A glycine just past the end of a helix, with no side chain to shield its backbone, marks the site where this nanobody meets its target, a bacterial 50S ribosomal protein L7Ae-like protein. Every structure and binding effect here is computed, and nothing has been measured.

The target: MLPGEVCFFKARFSGGERRTDDRMEMLKSGASKVVGTRQVLRALKAGRLSRAYVGNDADTYIYQQVVRAAEEAGVPCVRVATMKELGMLCGVAVPAAAAGVLR

The starting nanobody: QVQLQESGGGLVQAGGSLRLSCAASRSISSFSSINWYRQPPGMQRELVATIFSNGSTYYADSVKGRFTISRDRARNTVYLQMNSLKPEDTGVYYCNANLLIKGQGIIKDYWGQGTQVTVSS

In silico complex, binder last:
């Protein structure tokens, strides 16, 4: 993931009205998701994720763990404005610090 | 394994109302959330409304105050009441359910086949 791609990607996920179409593509029908920091980190180590997500308001330690693990796995890591929004995108009522799409 | 069946779509005049139903083949209490999406002509699918297992709801800004998502656990059915319909609400409406696989943190998506809503001027 190039730095410019990350910035452009964040703008696409800024909570804009139509910005969810790329996020919907990654969450499209038939794709399973992993939710929860421990589960995401495990899945990244096992090479099972095609994309990772982290809440921008997550605890700094958790945020850094997810970003580092995604980098080491060669997997794009997308920042989502809040953990509440990330939980909602995964279909859970509670905030989620991290999530991922399974290959 | 999980089947979702939408119904209630049709042609309606602007300003009118429709009620969509999504019947599930298993208890709707087992899903972490149930969602309505729509796909306008020539556009990508977009989230419209969500009802979570705890009863809380979410609505897209474009439908707030006009659409209401609700559920009937006894009938394993989720509804979308659509009032004050506009031509831009035209599209195929899909029911989607998220099933959390406890212990693994895996969430599976299930989709219905969609129901057409057409709002004429």
């Amino acid at each position: 993931m190039l730095p410019g791609e990350v910035c452009f990607f964040k703008a696409r996920f800024s909570g804009g009205e139509r910005r969810t179409d790329d996020r919907m593509e990654m969450l499209k029908s038939g794709a399973s998701k992993v939710v929860g920091t421990r589960q995401v980190l495990r899945a990244l180590k096992a090479g099972r994720l095609s994309r990772a997500y982290v809440g921008n308001d997550a605890d700094t330690y958790i945020y850094q763990q997810v970003v580092r693990a995604a980098e080491e796995a060669g997997v794009p890591c997308v920042r989502v404005a809040t953990m509440k929004e990330l939980g909602m995108l995964c279909g859970v009522a509670v905030p989620a610090a991290a999530a991922g799409v399974l290959r | 394994q999980v089947q979702l069946q939408e119904s209630g779509g049709g042609l309606v005049q602007a300003g009118g109302s429709l009620r969509l139903s999504c019947a599930a083949s298993r208890s709707i209490s087992s899903f972490s959330s149930i969602n309505w999406y729509r796909q306008p002509p020539g556009m990508q699918r977009e989230l419209v409304a969500t009802i979570f297992s705890n009863g809380s709801t979410y609505y897209a800004d474009s439908v707030k105050g006009r659409f209401t998502i609700s559920r009937d656990r006894a009938r394993n059915t989720v509804y979308l009441q659509m009032n004050s319909l506009k031509p831009e609400d035209t599209g195929v409406y899909y029911c989607n359910a998220n099933l959390l696989i406890k212990g693994q943190g895996i969430i599976k998506d299930y989709w219905g086949q969609g129901t057409q809503v057409t709002v004429s001027s």

Numbering is sequential along each chain, with no antibody scheme. The glycine is the target's Gly91, approached by the binder's CDR1 and CDR2, while CDR3 pairs with the target strand from Lys33 to Val35. Each trial mutates the best design so far, the template.

## Trial 1: Ile107 to Tyr

The binder's Ile107, in CDR3, makes a backbone hydrogen bond with the target's Lys33 and rests against Val35 and Cys90. The Tyr variant's predicted grip is looser than before. No reliable pose emerges; the ring may be too large to fit beside the paired strands.

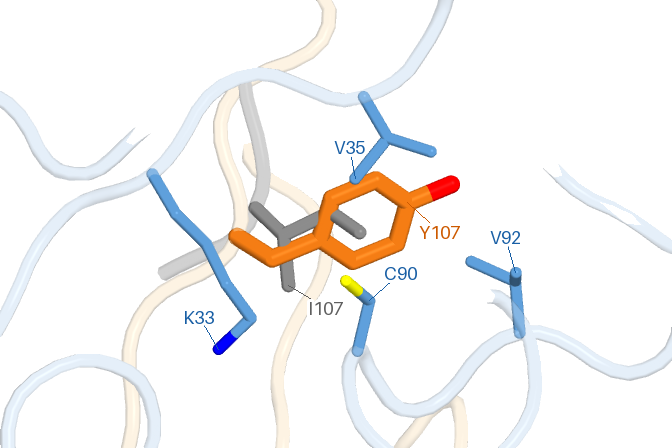
Ile107 to Tyr near Lys33, Val35 and Cys90, with the old side chain gray, the new one orange and target residues blue. These views use one predicted model apiece and draw its polar contacts as dashes; some don't hold up in repeat predictions, and the text doesn't count them.

## Trial 2: Asn54 to Arg

Asn54, in CDR2, only grazes the target's Ala93. The Arg mutant should bind less avidly than the template. Its placement is uncertain, and so slight an original contact does not explain the loss.

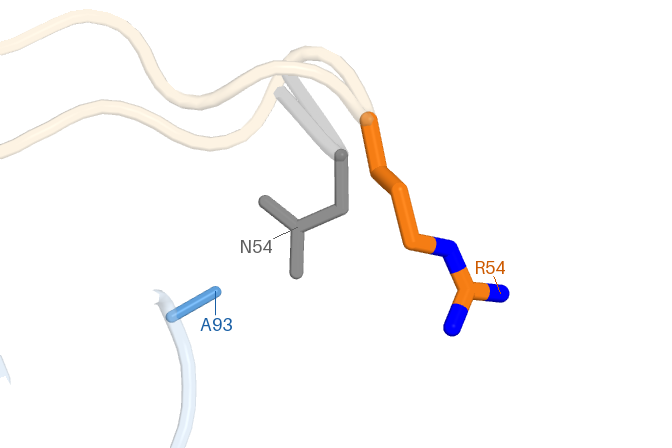
Asn54 to Arg beside the target's Ala93.

## Trial 3: Ser33 to Asn

Ser33, in CDR1, lies against the target's Gly91 and hydrogen bonds to its backbone. Honestly, the Asn mutant looks like a large step backward in the prediction. It finds no dependable pose, perhaps because the longer amide cannot reproduce the hydroxyl's bond.

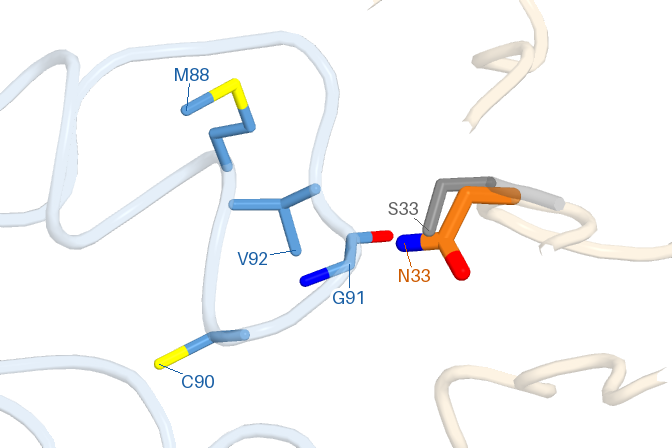
Ser33 to Asn near the target's Met88, Cys90 and Gly91.

## Trial 4: Ile107 to Trp

Trp replaces the Ile that contacts the target's Lys33, Val35 and Cys90. Relative to the template, predicted binding deteriorates sharply. The pose is again unresolved, and a bigger ring costing more than Tyr suggests limited room.

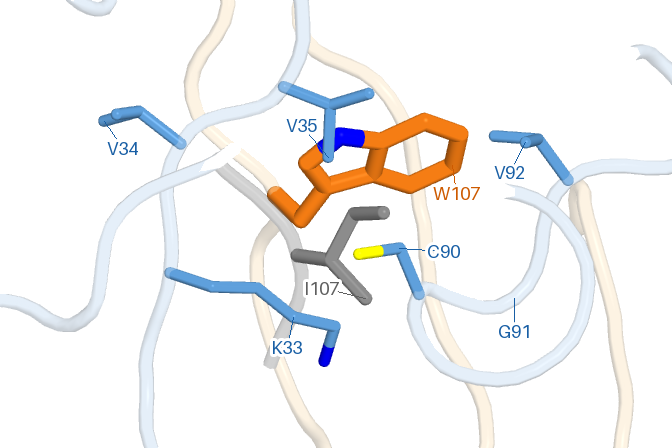
Ile107 to Trp beside the target's Lys33, Val35 and Cys90.

## Trial 5: Ser32 to Pro

The binder's Ser32, in CDR1, also hydrogen bonds to the backbone of the target's Gly91. The Pro variant's modelled grip is far looser, with no trustworthy pose. Proline has neither a hydroxyl nor a backbone NH to donate, and it may also distort the loop.

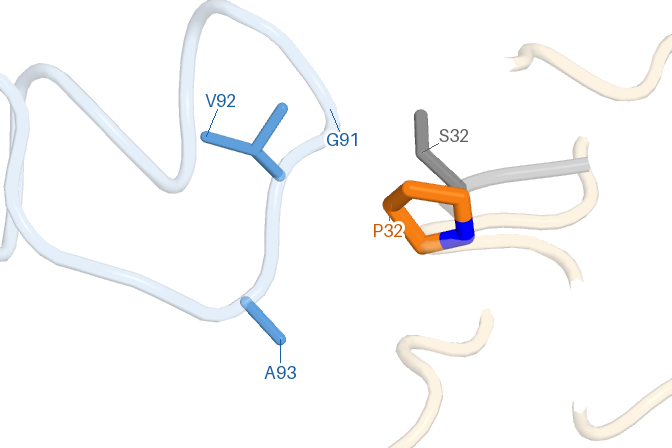
Ser32 to Pro near the target's Gly91, Val92 and Ala93.

## Trial 6: Ile106 to Met

Ile106, in CDR3, leans on the target's Leu102. The Met mutant should bind about as the template does. Met just brushes the target's Val34, and the binder's Asn98 loses contact with Gly91, so neither original contact seems essential. The template stays.

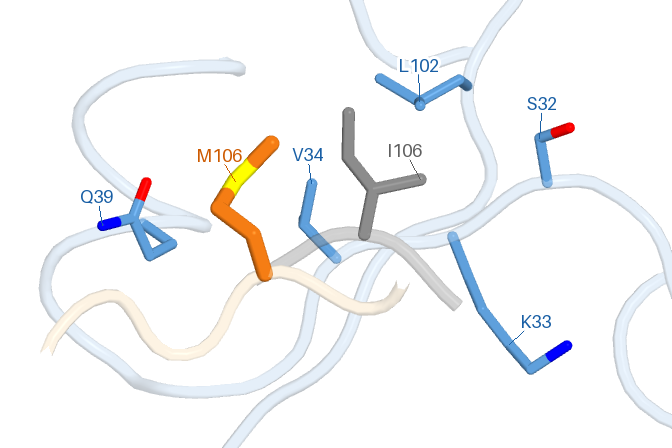
Ile106 to Met near the target's Val34 and Leu102.

## Trial 7: Phe52 to Asn and Ile106 to Val

Phe52, in CDR2, covers the target's Met88, Gly91, Val92 and Ala93, while Ile106 meets Leu102. The double mutant looks like a major step backward in predicted binding. No pose can be trusted. Losing the ring from a nonpolar surface is a plausible cause, but this trial cannot separate the mutations.

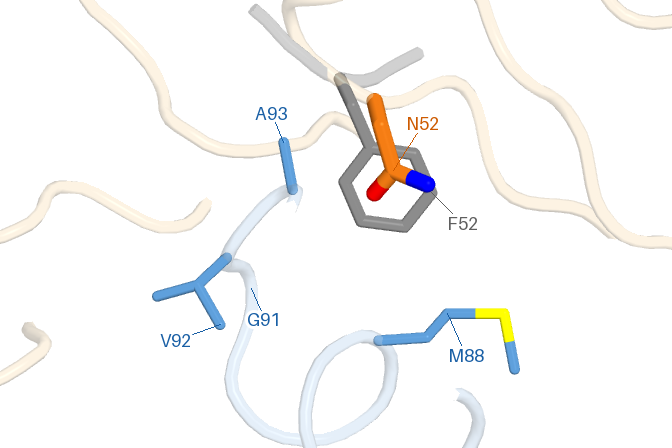
Phe52 to Asn near the target's Met88, Gly91, Val92 and Ala93.

## Trial 8: Ile107 to Val

Val trims one carbon from the Ile lying against the target's Val35 and Cys90. Predicted binding improves, and this becomes the template. Val keeps the backbone bond with Lys33 but gives up both side-chain contacts. The contacts do not explain the gain, though a compact, strand-favoring residue may let the backbones pair comfortably.

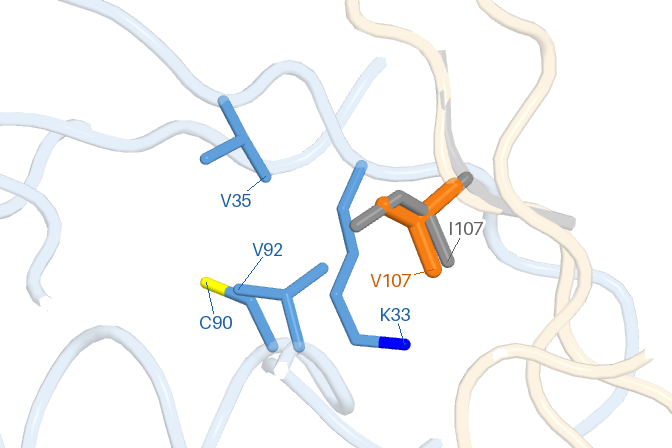
Ile107 to Val beside the target's Lys33, Val35 and Cys90.

## Trial 9: Ser33 to Ile

Ile removes the hydroxyl with which the binder's Ser33 bonds to the target's Gly91. The variant's computed grip is much looser than before. No convincing pose appears; on this template, presumably, nothing repays the lost bond.

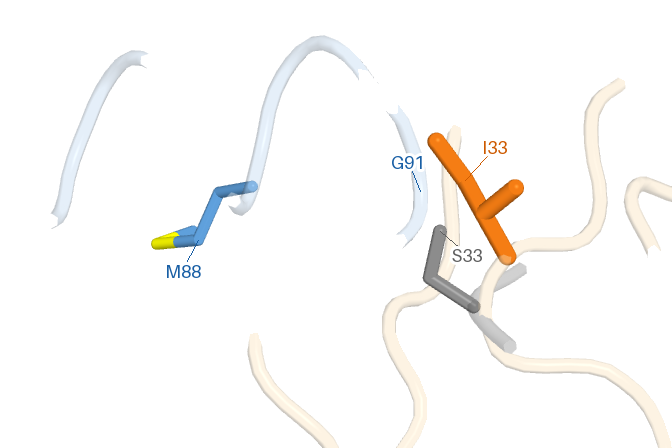
Ser33 to Ile near the target's Met88 and Gly91.

## Trial 10: Gly103 to Asp and Asp109 to Ser

Both positions are in CDR3. Gly103 by now only skims the target's Gln39, and Asp109 forms a salt bridge with Lys33. The double mutant should bind more avidly than the template, and both mutations carry forward.

Asp103 still only skims Gln39, while Ser109 hydrogen bonds to Lys33. The pose shifts, bringing the binder's Ser32 and Leu100 against the target's Val92 and parting Ile106 from Leu102. Giving up the salt bridge may let the binder settle differently, but neither mutation can be credited alone.

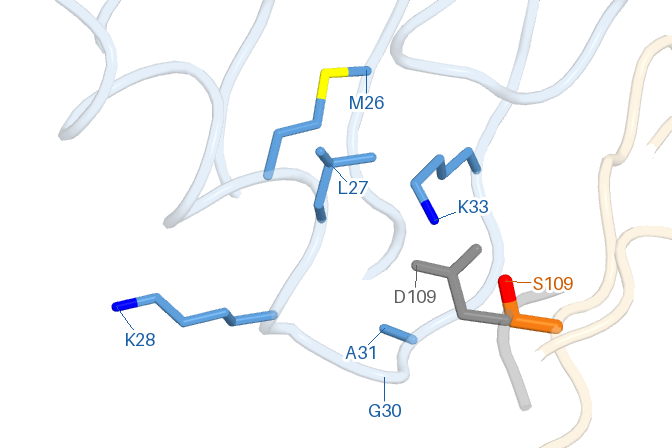
Asp109 to Ser near the target's Gly30, Ala31 and Lys33.

## Trial 11: Ser33 to Ile

In the new template, the binder's Ser33 still touches the target's Gly91 and bonds to its backbone. This time the Ile mutant looks like a large improvement in the prediction, and it becomes the template.

Ile33 nestles against the target's Cys90 and Gly91, and the pose shifts again. In the binder's framework, Tyr37 gains a hydrogen bond to the backbone of the target's Leu27, and Leu47 meets Met24. The binder's Ser32 moves its packing from Val92 to Gly91, and Phe52 leaves both. Only positions 103 and 109 differ from trial 9, so those changes probably permit a pose in which nonpolar packing repays the lost hydroxyl.

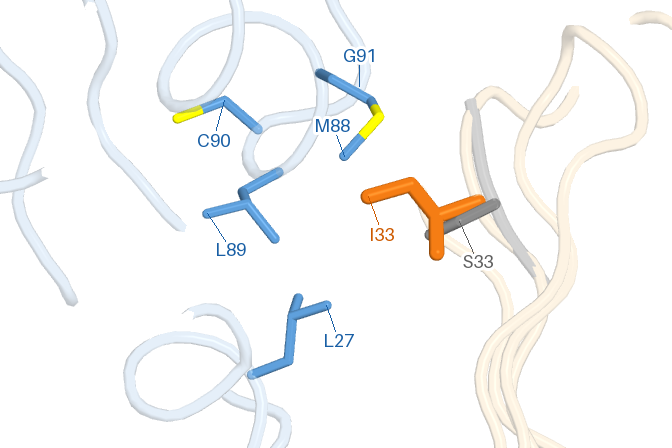
Ser33 to Ile near the target's Leu27, Cys90 and Gly91, with the old binder laid onto the new pose.

## Trial 12: Phe52 to Val

The binder's Phe52 now sits among the target's Met24, Leu27, Met88 and Leu89. With Val, predicted binding deteriorates severely. The binder takes a different pose, with Val52 against Ala93. Val is nonpolar but probably too short to span that patch.

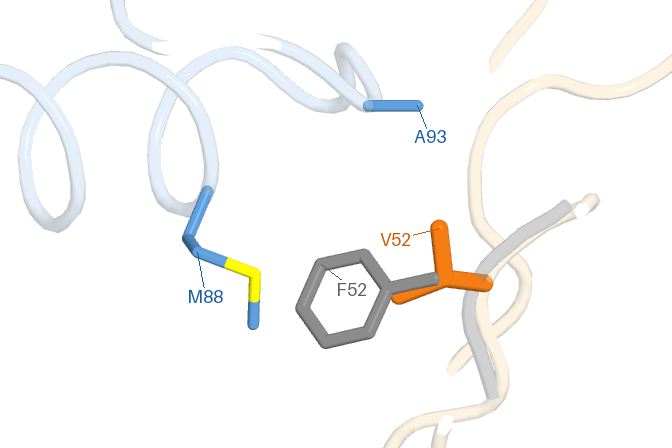
Phe52 to Val near the target's Met88 and Ala93, with the old binder laid onto the new pose.

## Trial 13: Ser109 to Asp

The binder's Ser109 now hydrogen bonds to the backbone of the target's Gly30, lies against Ala31 and Ser32, and bonds through its own backbone to that serine. The Asp variant's predicted grip is far looser. No credible pose remains. Asp served in the starting arrangement, but here its charge probably sits badly against a loop backbone that suits a small hydroxyl.

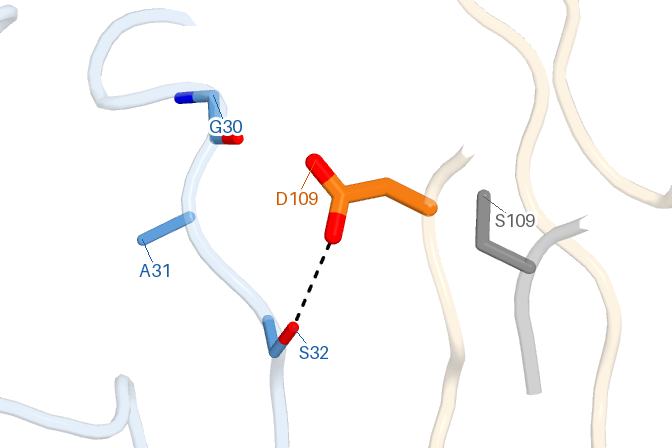
Ser109 to Asp beside the target's Gly30, Ala31 and Ser32.

## Trial 14: Ile106 to Val and Val107 to Ile

Ile106 now only brushes the target's Lys33 and Arg48, and Val107 holds the backbone bond with Lys33. The double mutant should bind much as the template does, so it is not kept. Ile107 retains that bond and contacts Lys33, Val35 and Cys90, while Val106 grazes Lys33, Val34 and Leu102. The binder's Ser32 loses its bond to Gly91, so gains and losses may cancel.

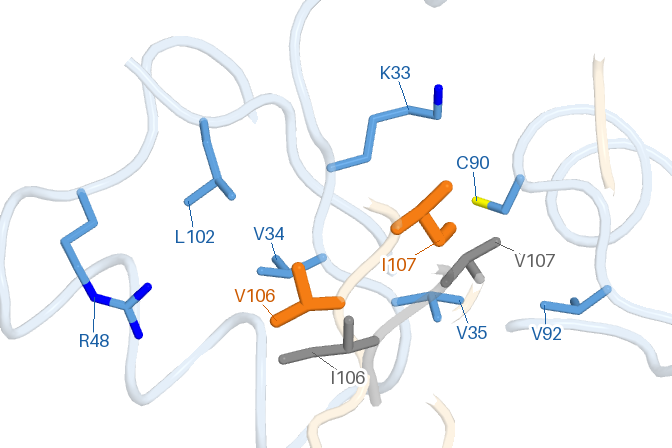
Ile106 to Val and Val107 to Ile near the target's Lys33, Val34, Val35 and Cys90.

## Trial 15: Phe52 to Asn

Asn, this time alone, replaces the ring lying among the target's Met24, Leu27, Met88 and Leu89. Honestly, the mutant looks like a big step backward in predicted binding. The pose is different, with Asn52 against Ala93, as Val was. A short, polar amide seems a poor match for the nonpolar patch.

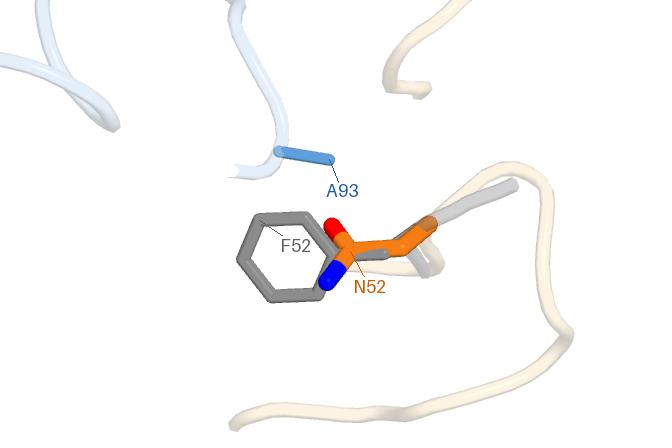
Phe52 to Asn beside the target's Ala93, with the old binder laid onto the new pose.

## Trial 16: Gly105 to Tyr and Ile106 to Trp

Gly105, in CDR3, pairs backbone to backbone with the target's Val35, and Ile106 lightly touches Lys33 and Arg48. Predicted binding deteriorates greatly. Tyr105 keeps the pairing and reaches Gln39, and Trp106 lies on Val34 and Leu102. However, the binder's Ile33 loses the target's Cys90, and Asn98 loses a hydrogen bond to Lys33. The added bulk may disturb the wider interface, though either ring could be responsible.

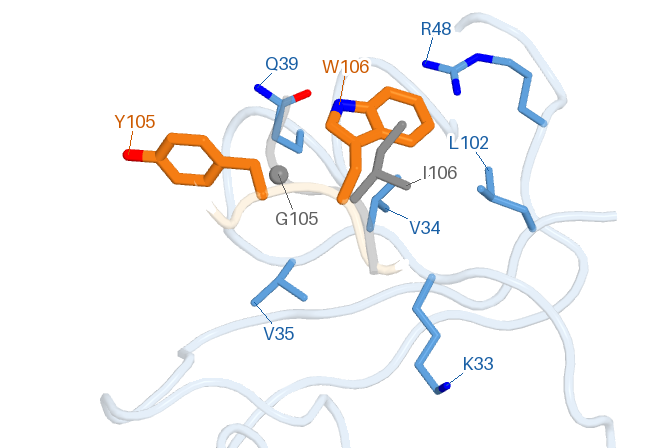
Gly105 to Tyr and Ile106 to Trp near the target's Val34, Val35, Gln39 and Leu102.

## Trial 17: Phe52 to Tyr

Tyr adds a hydroxyl to the ring contacting the target's Met24, Leu27, Met88 and Leu89. The variant's modelled grip is far looser than before. The pose shifts, leaving Tyr52 on Met88 and Ala93. The binder's Tyr58 gains contact with Met88 and Asn98 with Gly91, but its Ser32 loses packing against Gly91, Ile33 loses Cys90, and Tyr37 loses its bond to Leu27. The patch likely has no room or polar partner for the hydroxyl.

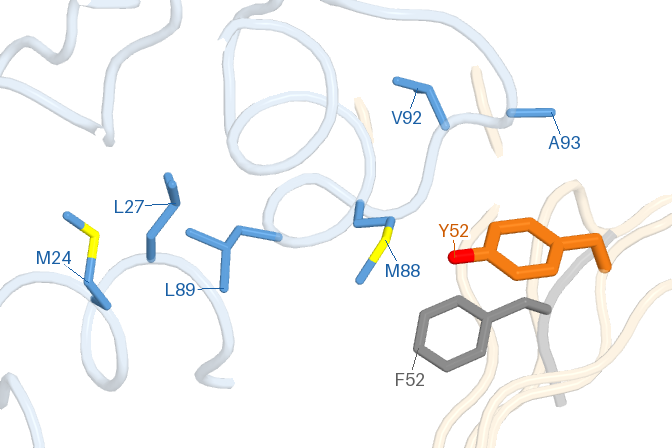
Phe52 to Tyr among the target's Met24, Leu27, Met88, Leu89 and Ala93.

## The final design

The best design comes from trial 11 and carries Ser33 to Ile, Gly103 to Asp, Ile107 to Val and Asp109 to Ser. It is predicted to bind far better than the start, with a confidently modelled interface.

Its sequence: QVQLQESGGGLVQAGGSLRLSCAASRSISSFSIINWYRQPPGMQRELVATIFSNGSTYYADSVKGRFTISRDRARNTVYLQMNSLKPEDTGVYYCNANLLIKDQGIVKSYWGQGTQVTVSS

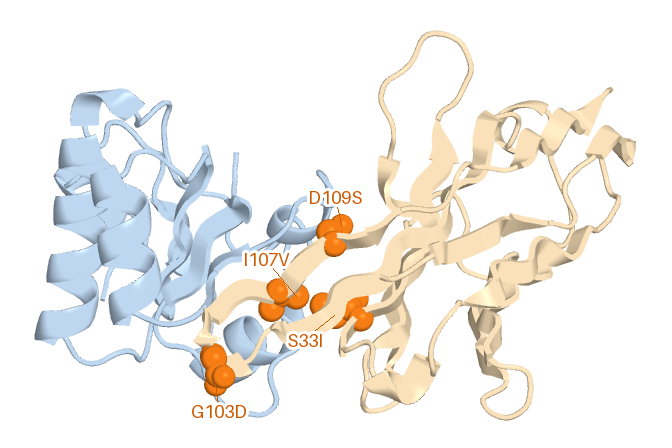
The final complex, with the target pale blue, the binder pale orange and side chains that differ from the start as orange spheres.

## What this target wants

The predictions favor Phe at binder position 52, filling the target's Met24, Leu27, Met88 and Leu89 patch, with the binder's Leu47, Thr50 and Tyr58 also against Met24. At the target's Cys90 and Gly91, they favor a hydrogen-bonding Ser at binder position 32 and a nonpolar Ile at 33, though Ile helps only with the changes at 103 and 109 in place.

Along the target's strand, the favored CDR3 pairs its backbone with Val35 and Lys33 through Gly105 and a compact, branched residue at 107. Position 109 wants a small, neutral hydroxyl beside the target's Gly30 loop, while 106 is more forgiving and the role of Asp103 remains unresolved.

The predictions argue against Val, Asn or even Tyr at 52, aromatic rings at 107 or at 105 and 106 together, Pro at 32, Asn at 33, Arg at 54, and a return to Asp at 109 in the final pose.